The target is the fungal vegetative incompatibility protein HET-E-1, or possibly one domain of it: MVCNTFGWTPVASTKSSSAELQEAVTCMFRWYRDASKCYVHLADVPTPTFDANDKSSPPSGFRKSRWFTRGWTLQELIAPASVEFFPRNGVKLGTKISLEQHIHDITRIPVKGLRGGPLSDFGIAERMAWMDNRETTRKEDKAYSLLGILDIQMPLLYGEGEERAFRRLWEEINKANGKSS

Our starting point is this 72-residue minibinder: MSDSRFADVLPLRPDGDGTLTAVLRDRDDPSSPVVILVDPDPDGPPPTADQVRRFARLVGYPDRPVRPAVPR

Structure prediction before any mutation:
């Protein structure tokens, strides 16, 4: 694995892009998991009209951000221990912890999970359901975005389609649990 | 080629959705990365490296040695 601490090079070639893409996805998840801080600038969230520390009222526009509807952002949300959110103007909205009730309402991820509780405490079906309201450009990414969340490794085979990607994912889950496919 | 002493700015998401990312050394814990994510407005222009640098500075990581993912 060639994953340095400063990031990784943009994908430069199509010739071995599947292997490079798999390595990039593996490195990406590890960086989020190991990050001391993750700072997220949400360009689609206008300046808030209320106190970001008030957990009883949602930040204006935060709940509507397209960030919550993308597949890969599931691991960006869950994996880092510390996530801080900023709207368009850069005045901090809050953290994953200070906004946890809003994030739970948006994503249905339990607050225990947002606080860094072990993901193995949540059932497989529950973790898969966290993708229910998320869209991906490539259909297979609905499954591939879950690999880190489920602690599964498998090759990325773009072009296989969503159904086959999920079938392979379940096969790997069953292997990990010591069951035959 | 990038110098390993400098921060990188790169698209991390495999689908190339326009998000720019800088992965930096944490001042308080150099063994752990700090991740800076600039998520695009789907109705607006794509983010630029200058915006990532300004955001990194805003959150406490000064321009030097904050650099794009490809060499400085």
């Amino acid at each position: 694995m060639v994953c340095n601490t400063f990031g990784w090079t943009p994908v430069a070639s199509t010739k071995s892009s599947s292997a490079e893409l798999q390595e990039a996805v593996t490195c990406m998840f590890r960086w989020y998991r190991d990050a001391s801080k993750c700072y997220v600038h949400l360009a689609d969230v206008p300046t808030p009209t209320f106190d970001a520390n008030d957990k009883s009222s949602p930040p204006s526009g935060f709940r509507k951000s397209r960030w919550f509807t993308r597949g890969w952002t599931l691991q960006e949300l869950i994996a880092p221990a510390s996530v801080e959110f900023f709207p368009r103007n850069g005045v901090k909205l809050g953290t994953k912890i200070s906004l946890e009730q809003h994030i739970h309402d948006i994503t249905r991820i339990p607050v225990k999970g947002l606080r860094g509780g072990p993901l193995s405490d949540f059932g497989i079906a529950e973790r898969m359901a966290w993708m229910d309201n998320r869209e991906t450009t490539r259909k297979e990414d609905k499954a591939y975005s879950l690999l880190g969340i489920l602690d599964i490794q498998m090759p990325l085979l773009y072009g296989e389609g969503e159904e086959r990607a999920f079938r392979r994912l379940w096969e790997e889950i069953n292997k990990a649990n010591g069951k035959s496919s | 080629m990038s110098d390993s002493r400098f921060a990188d700015v790169l698209p991390l998401r495999p689908d190339g959705d326009g998000t720019l990312t800088a992965v930096l050394r944490d001042r308080d814990d150099p063994s752990s990365p700090v991740v800076i994510l600039v998520d695009p407005d789907p109705d607006g222009p794509p983010p630029t490296a200058d915006q990532v640098r300004r955001f990194a500075r805003l959150v406490g990581y000064p321009d030097r040695p904050v650099r794009p993912a490809v060499p400085r």

Every structure and binding outcome here comes from a prediction model, and none is measured.

At the site, the binder's second strand pairs with the target's strand from K37 to H41. On one side, binder loops lie against target W31, Y32 and W72, near the charged R70 and E76. On the other, a binder helix covers target Y39 and F86. The starting design is our first lead.

We begin with D15E. This loop aspartate rests on target T137, near the like charge of D141. Once it is mutated, the binder is predicted to grip more loosely. Glutamate only grazes target W72, R138 and D141, so the extra length probably costs packing while keeping the negative charge.

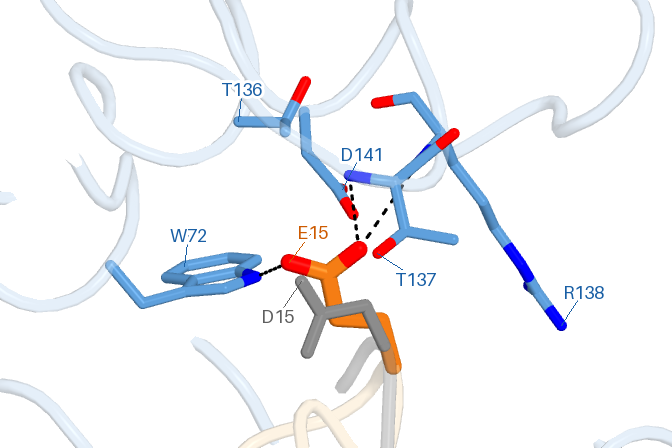
D15E with target W72, T137, R138 and D141, showing the old side chain in gray, the new in orange and the target's residues in blue. Throughout, dashed lines are the polar contacts of just the one model drawn; a bond that most other predictions lack is treated as absent in the text.

Next comes R13Y/V34E. R13 lies against target W72 and forms a salt bridge with E76, while V34 touches target K37 and Y39. This variant looks like a far worse binder in the model. The pose shifts, the tyrosine meets target M28 and trades the salt bridge for a hydrogen bond, and the glutamate hydrogen-bonds to Y39. We cannot tell which mutation does the damage.

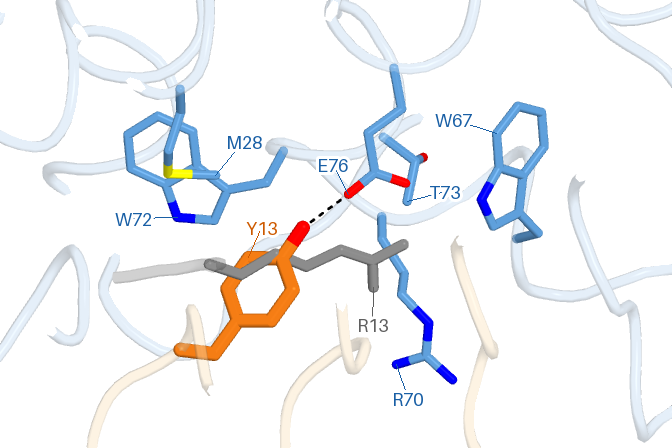
R13Y with target M28, R70, W72 and E76.

In V23F/D41S, the first-strand valine touches target W31, and the loop aspartate touches target A43 and D44. The predicted effect on binding is neutral. Phenylalanine reaches target F6, W31 and Y32, but serine scarcely meets A43, and the shifted pose loses packing at binder L12 and P14. Gains and losses may cancel.

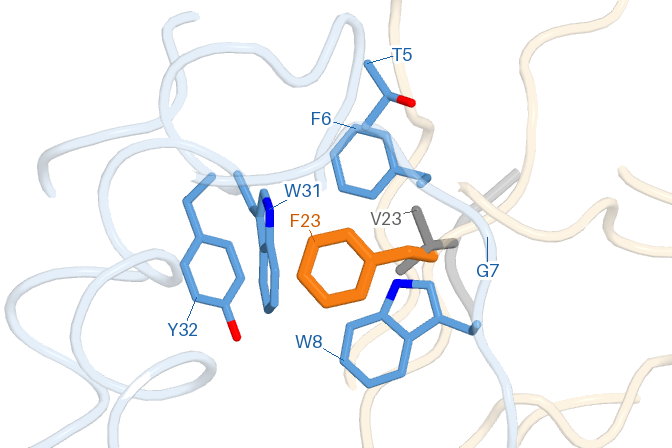
V23F with target F6, W31 and Y32.

Now R13L changes the arginine alone, which besides contacting target W72 and E76 sits near the positive R70. The binder is expected to hold about as tightly as the current lead. Leucine makes no lasting contact, and the pose moves. The salt bridge appears dispensable, perhaps because repulsion from R70 goes with it.

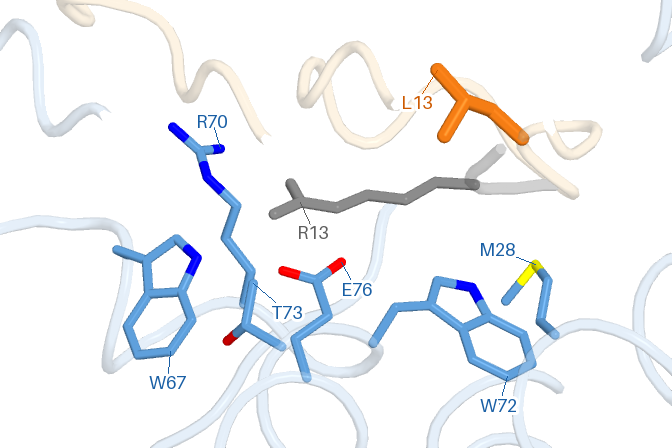
R13L with target R70, W72 and E76.

V35A shortens a residue in the paired strand that sits against target Y32 and C38. The model sees a worse binder. Alanine keeps both neighbors and the backbone hydrogen bonds, but presumably fills the space less well.

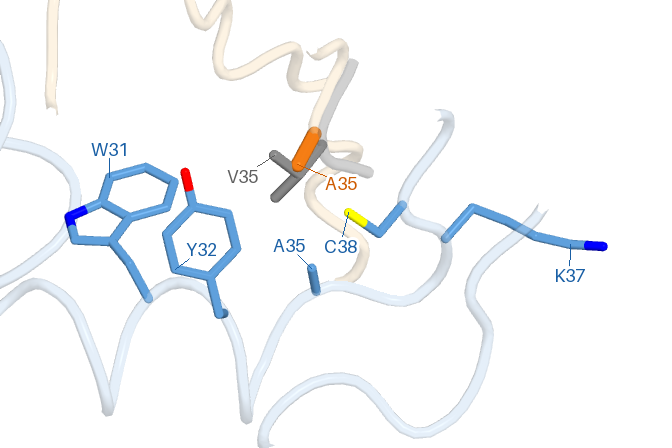
V35A with target W31, Y32 and C38.

With I36V/D41Q, we change an isoleucine resting on target Y39 and the aspartate beside target A43 and D44. The computed effect on binding is severely detrimental. Valine still meets Y39, glutamine keeps only A43, and binder D39 loses its backbone bond to A43. These small changes do not readily explain so large a drop.

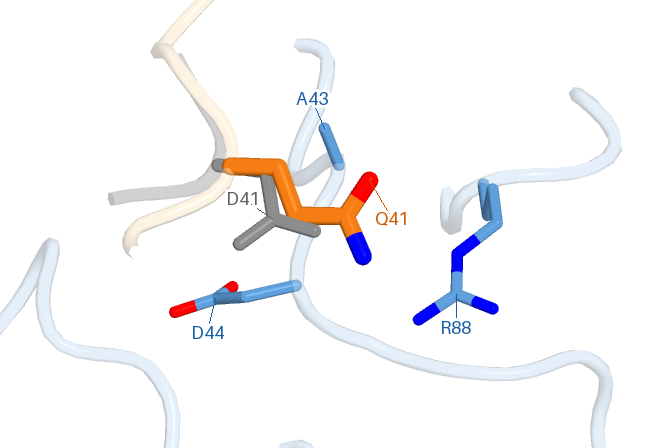
D41Q with target A43, D44 and R88.

V35M/L58Y replaces the valine against target Y32 and C38, along with a helix leucine touching target G90. Now the binder is predicted to grip more tightly. Methionine adds target W31 to the valine's contacts, while tyrosine lies against target F86 and hydrogen-bonds to the backbone of G90. Both plausibly fill aromatic surroundings better, though neither can claim the credit alone. This becomes the current lead.

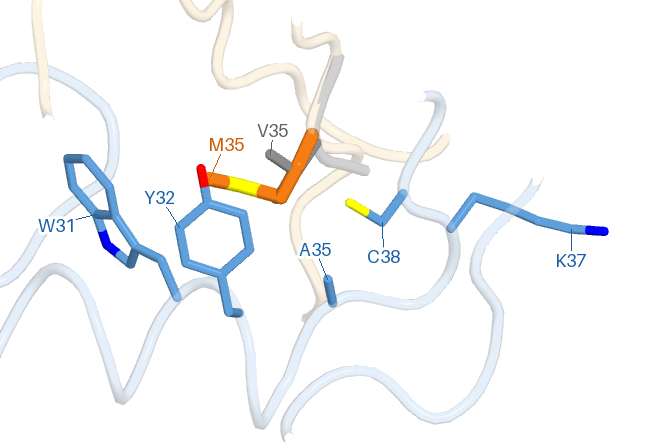
V35M with target W31, Y32 and C38.

V38L enlarges a strand residue that touches target H41. The variant looks neither better nor worse in the prediction. Leucine also touches just H41, so the added carbon seems to find nothing new.

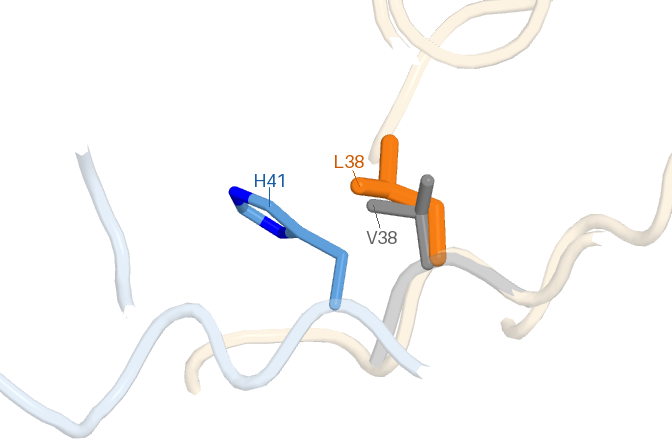
V38L with target H41.

F6M alters the binder's own F6, a loop residue that just brushes the target's F6. Its modelled effect is neutral. Methionine makes no consistent contact, and there was apparently little to lose.

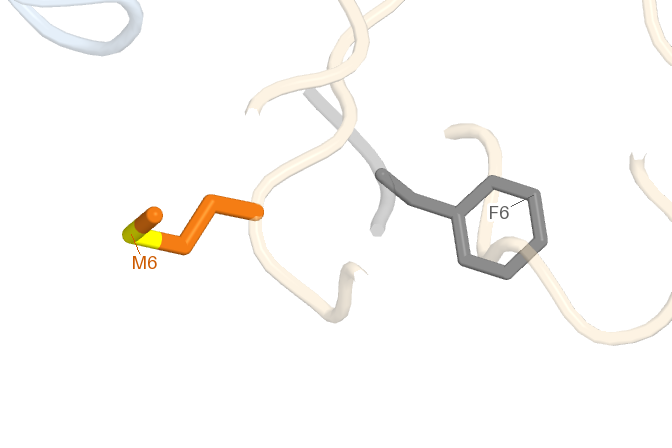
F6M, with no target residue near enough to draw.

Then we have S32R. The serine, just before the paired strand, hydrogen-bonds to the backbone of target D34. With this mutation, the binder is expected to hold more tightly. Arginine bonds to the backbones of both D34 and A35 and leans on target S36. Its reach and multiple hydrogen-bond donors probably suit this loop. We carry it forward with V35M/L58Y as the current lead.

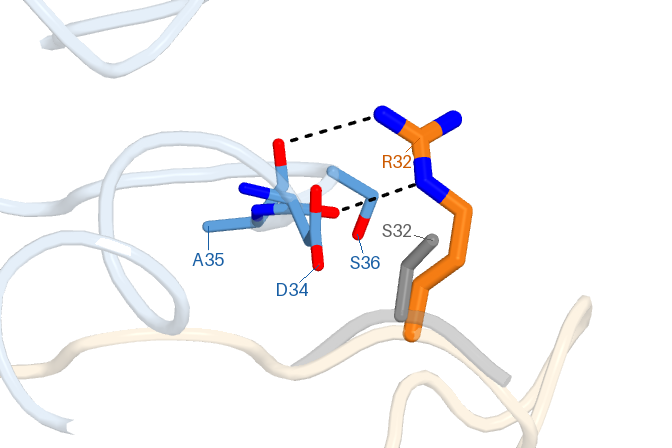
S32R with target D34, A35 and S36.

R27K changes a loop arginine with no stable target contact. It looks like an equally good binder in the model. Lysine keeps the charge and likewise stays off the interface.

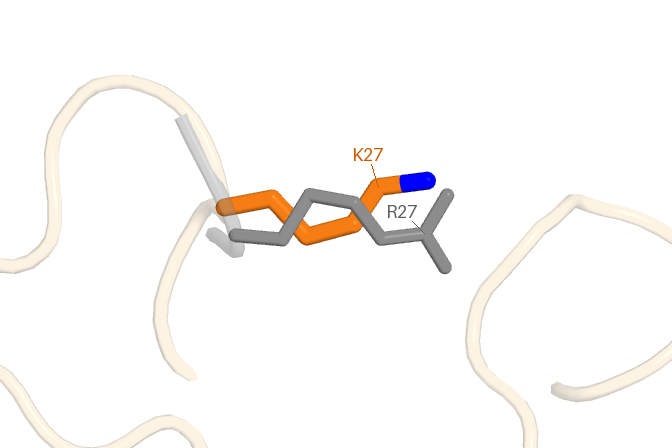
R27K, with no target residue in range to draw.

V59A trims a helix residue that touches target Y39 and F86. The predicted effect is detrimental. Alanine keeps Y39 but loses F86, suggesting that the helix needs enough bulk here to span both rings.

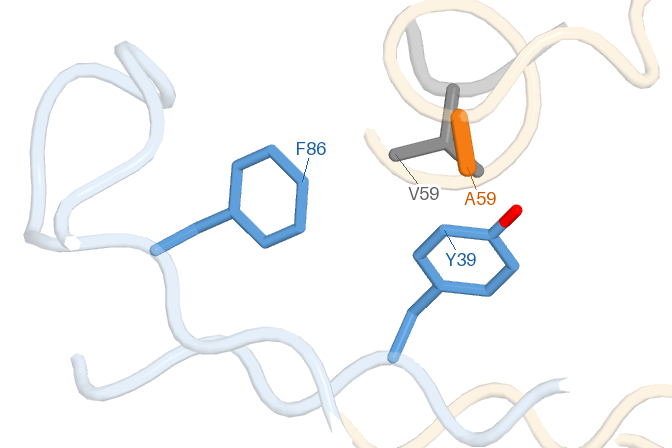
V59A with target Y39 and F86.

P71I alters a proline near the binder's end that has no regular partner on the target. The computed grip stays about the same. Isoleucine finds no partner either, which likely explains the indifference.

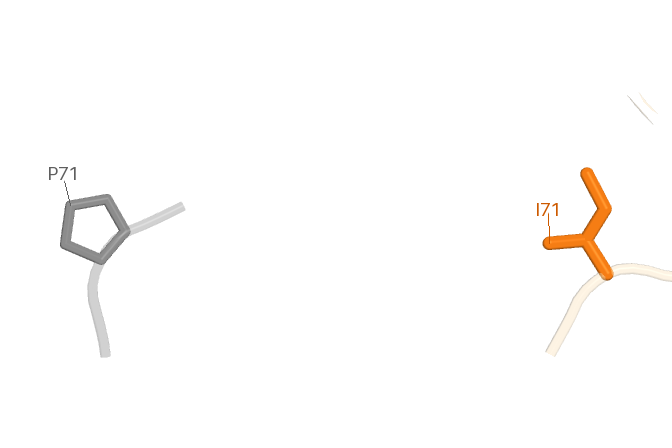
P71I, with the old binder overlaid on the new pose and no target residue close enough to draw.

P33G removes the ring that nestles against target W31, D34 and A35 at the start of the paired strand. The model makes this a worse binder than the current lead. Glycine keeps the backbone bond to target S36 but loses all that packing, and its flexibility may also loosen the strand.

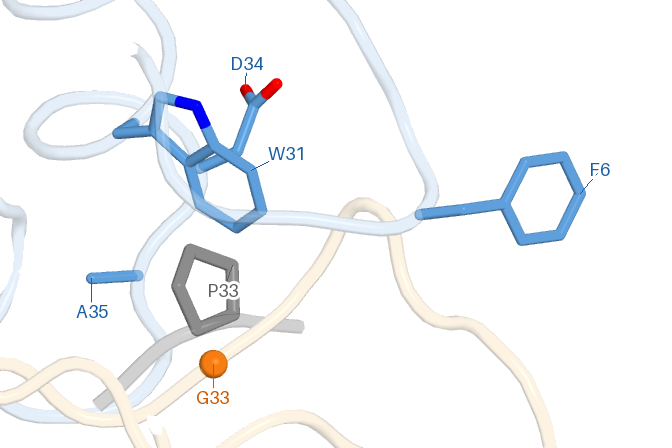
P33G with target W31, D34 and A35.

I36A cuts back the isoleucine lying on target Y39. The expected effect on binding is neutral. Alanine hardly reaches the ring, so this contact seems to matter little.

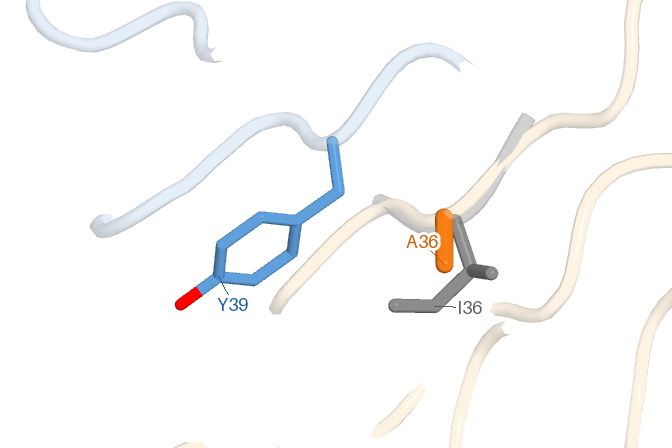
I36A with target Y39.

P33G/F55Y combines the change at the proline beside target W31 with one at a helix phenylalanine touching target Y39, V40, H41 and F86. The predicted grip is far looser. Glycine again loses its packing, and tyrosine retains only H41. Since P33G alone costs less, F55Y probably adds harm, perhaps because its hydroxyl fits poorly in this snug spot.

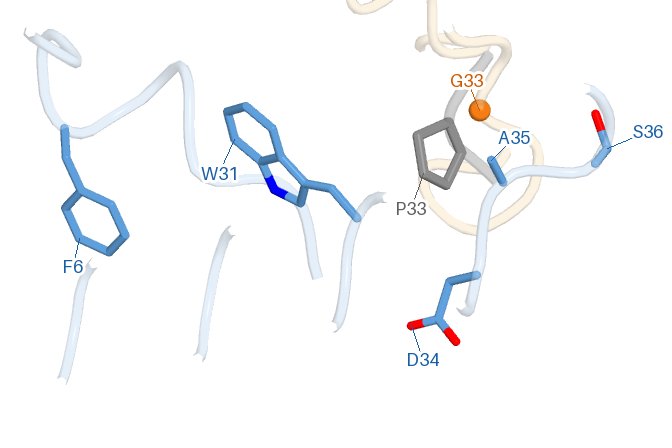
P33G with target W31, D34, A35 and S36.

L12T/V59N puts polar residues in place of a loop leucine on target W31 and the valine on target Y39 and F86. This looks like a much worse binder in the model. Threonine leaves W31 and only skims target W8, while asparagine still touches both its rings. Lost hydrophobic packing and a partly buried amide could each contribute, but the trial does not separate them.

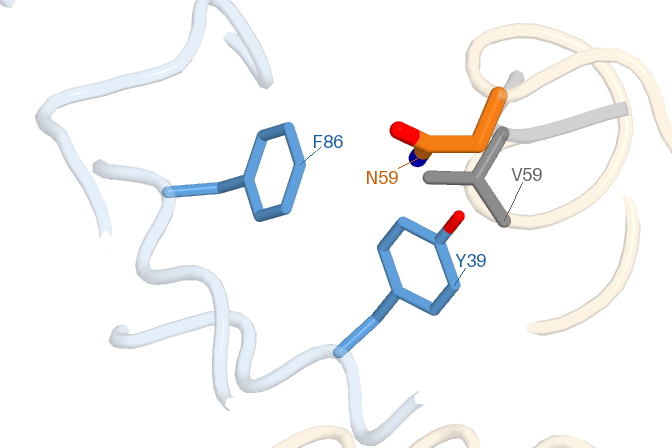
V59N with target Y39 and F86.

The best design overall carries S32R/V35M/L58Y and is predicted to bind better than the start, with a confidently modelled interface: MSDSRFADVLPLRPDGDGTLTAVLRDRDDPSRPVMILVDPDPDGPPPTADQVRRFARYVGYPDRPVRPAVPR

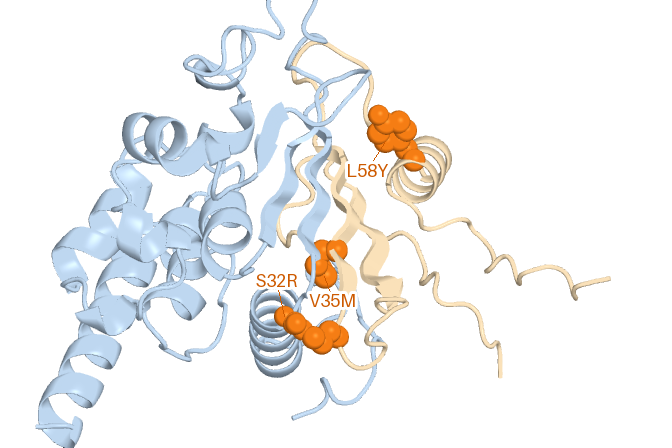
The whole final complex, with the target pale blue, the binder pale orange and the side chains that differ from the start as orange spheres.

So what does this target want? The predictions favor a strand paired along target S36 to H41, with hydrophobic packing on both sides. On the binder, that means proline at 33 and a substantial nonpolar residue at 35, against target W31 and Y32. It also means F55 and V59 over target Y39 and F86. Methionine at 35 and tyrosine at 58 are favored as a pair, and arginine at 32 is favored for reaching the target backbone at D34 and A35.

Binder positions 6, 27, 38 and 71 tolerate the substitutions tried, as do 13 with leucine and 36 with alanine. The predictions argue against shrinking 33, 35 or 59, lengthening D15 to glutamate, or adding a hydroxyl at 55, though that last is seen only alongside P33G. They also disfavor R13Y/V34E, I36V/D41Q and L12T/V59N, where the blame cannot be assigned to one mutation.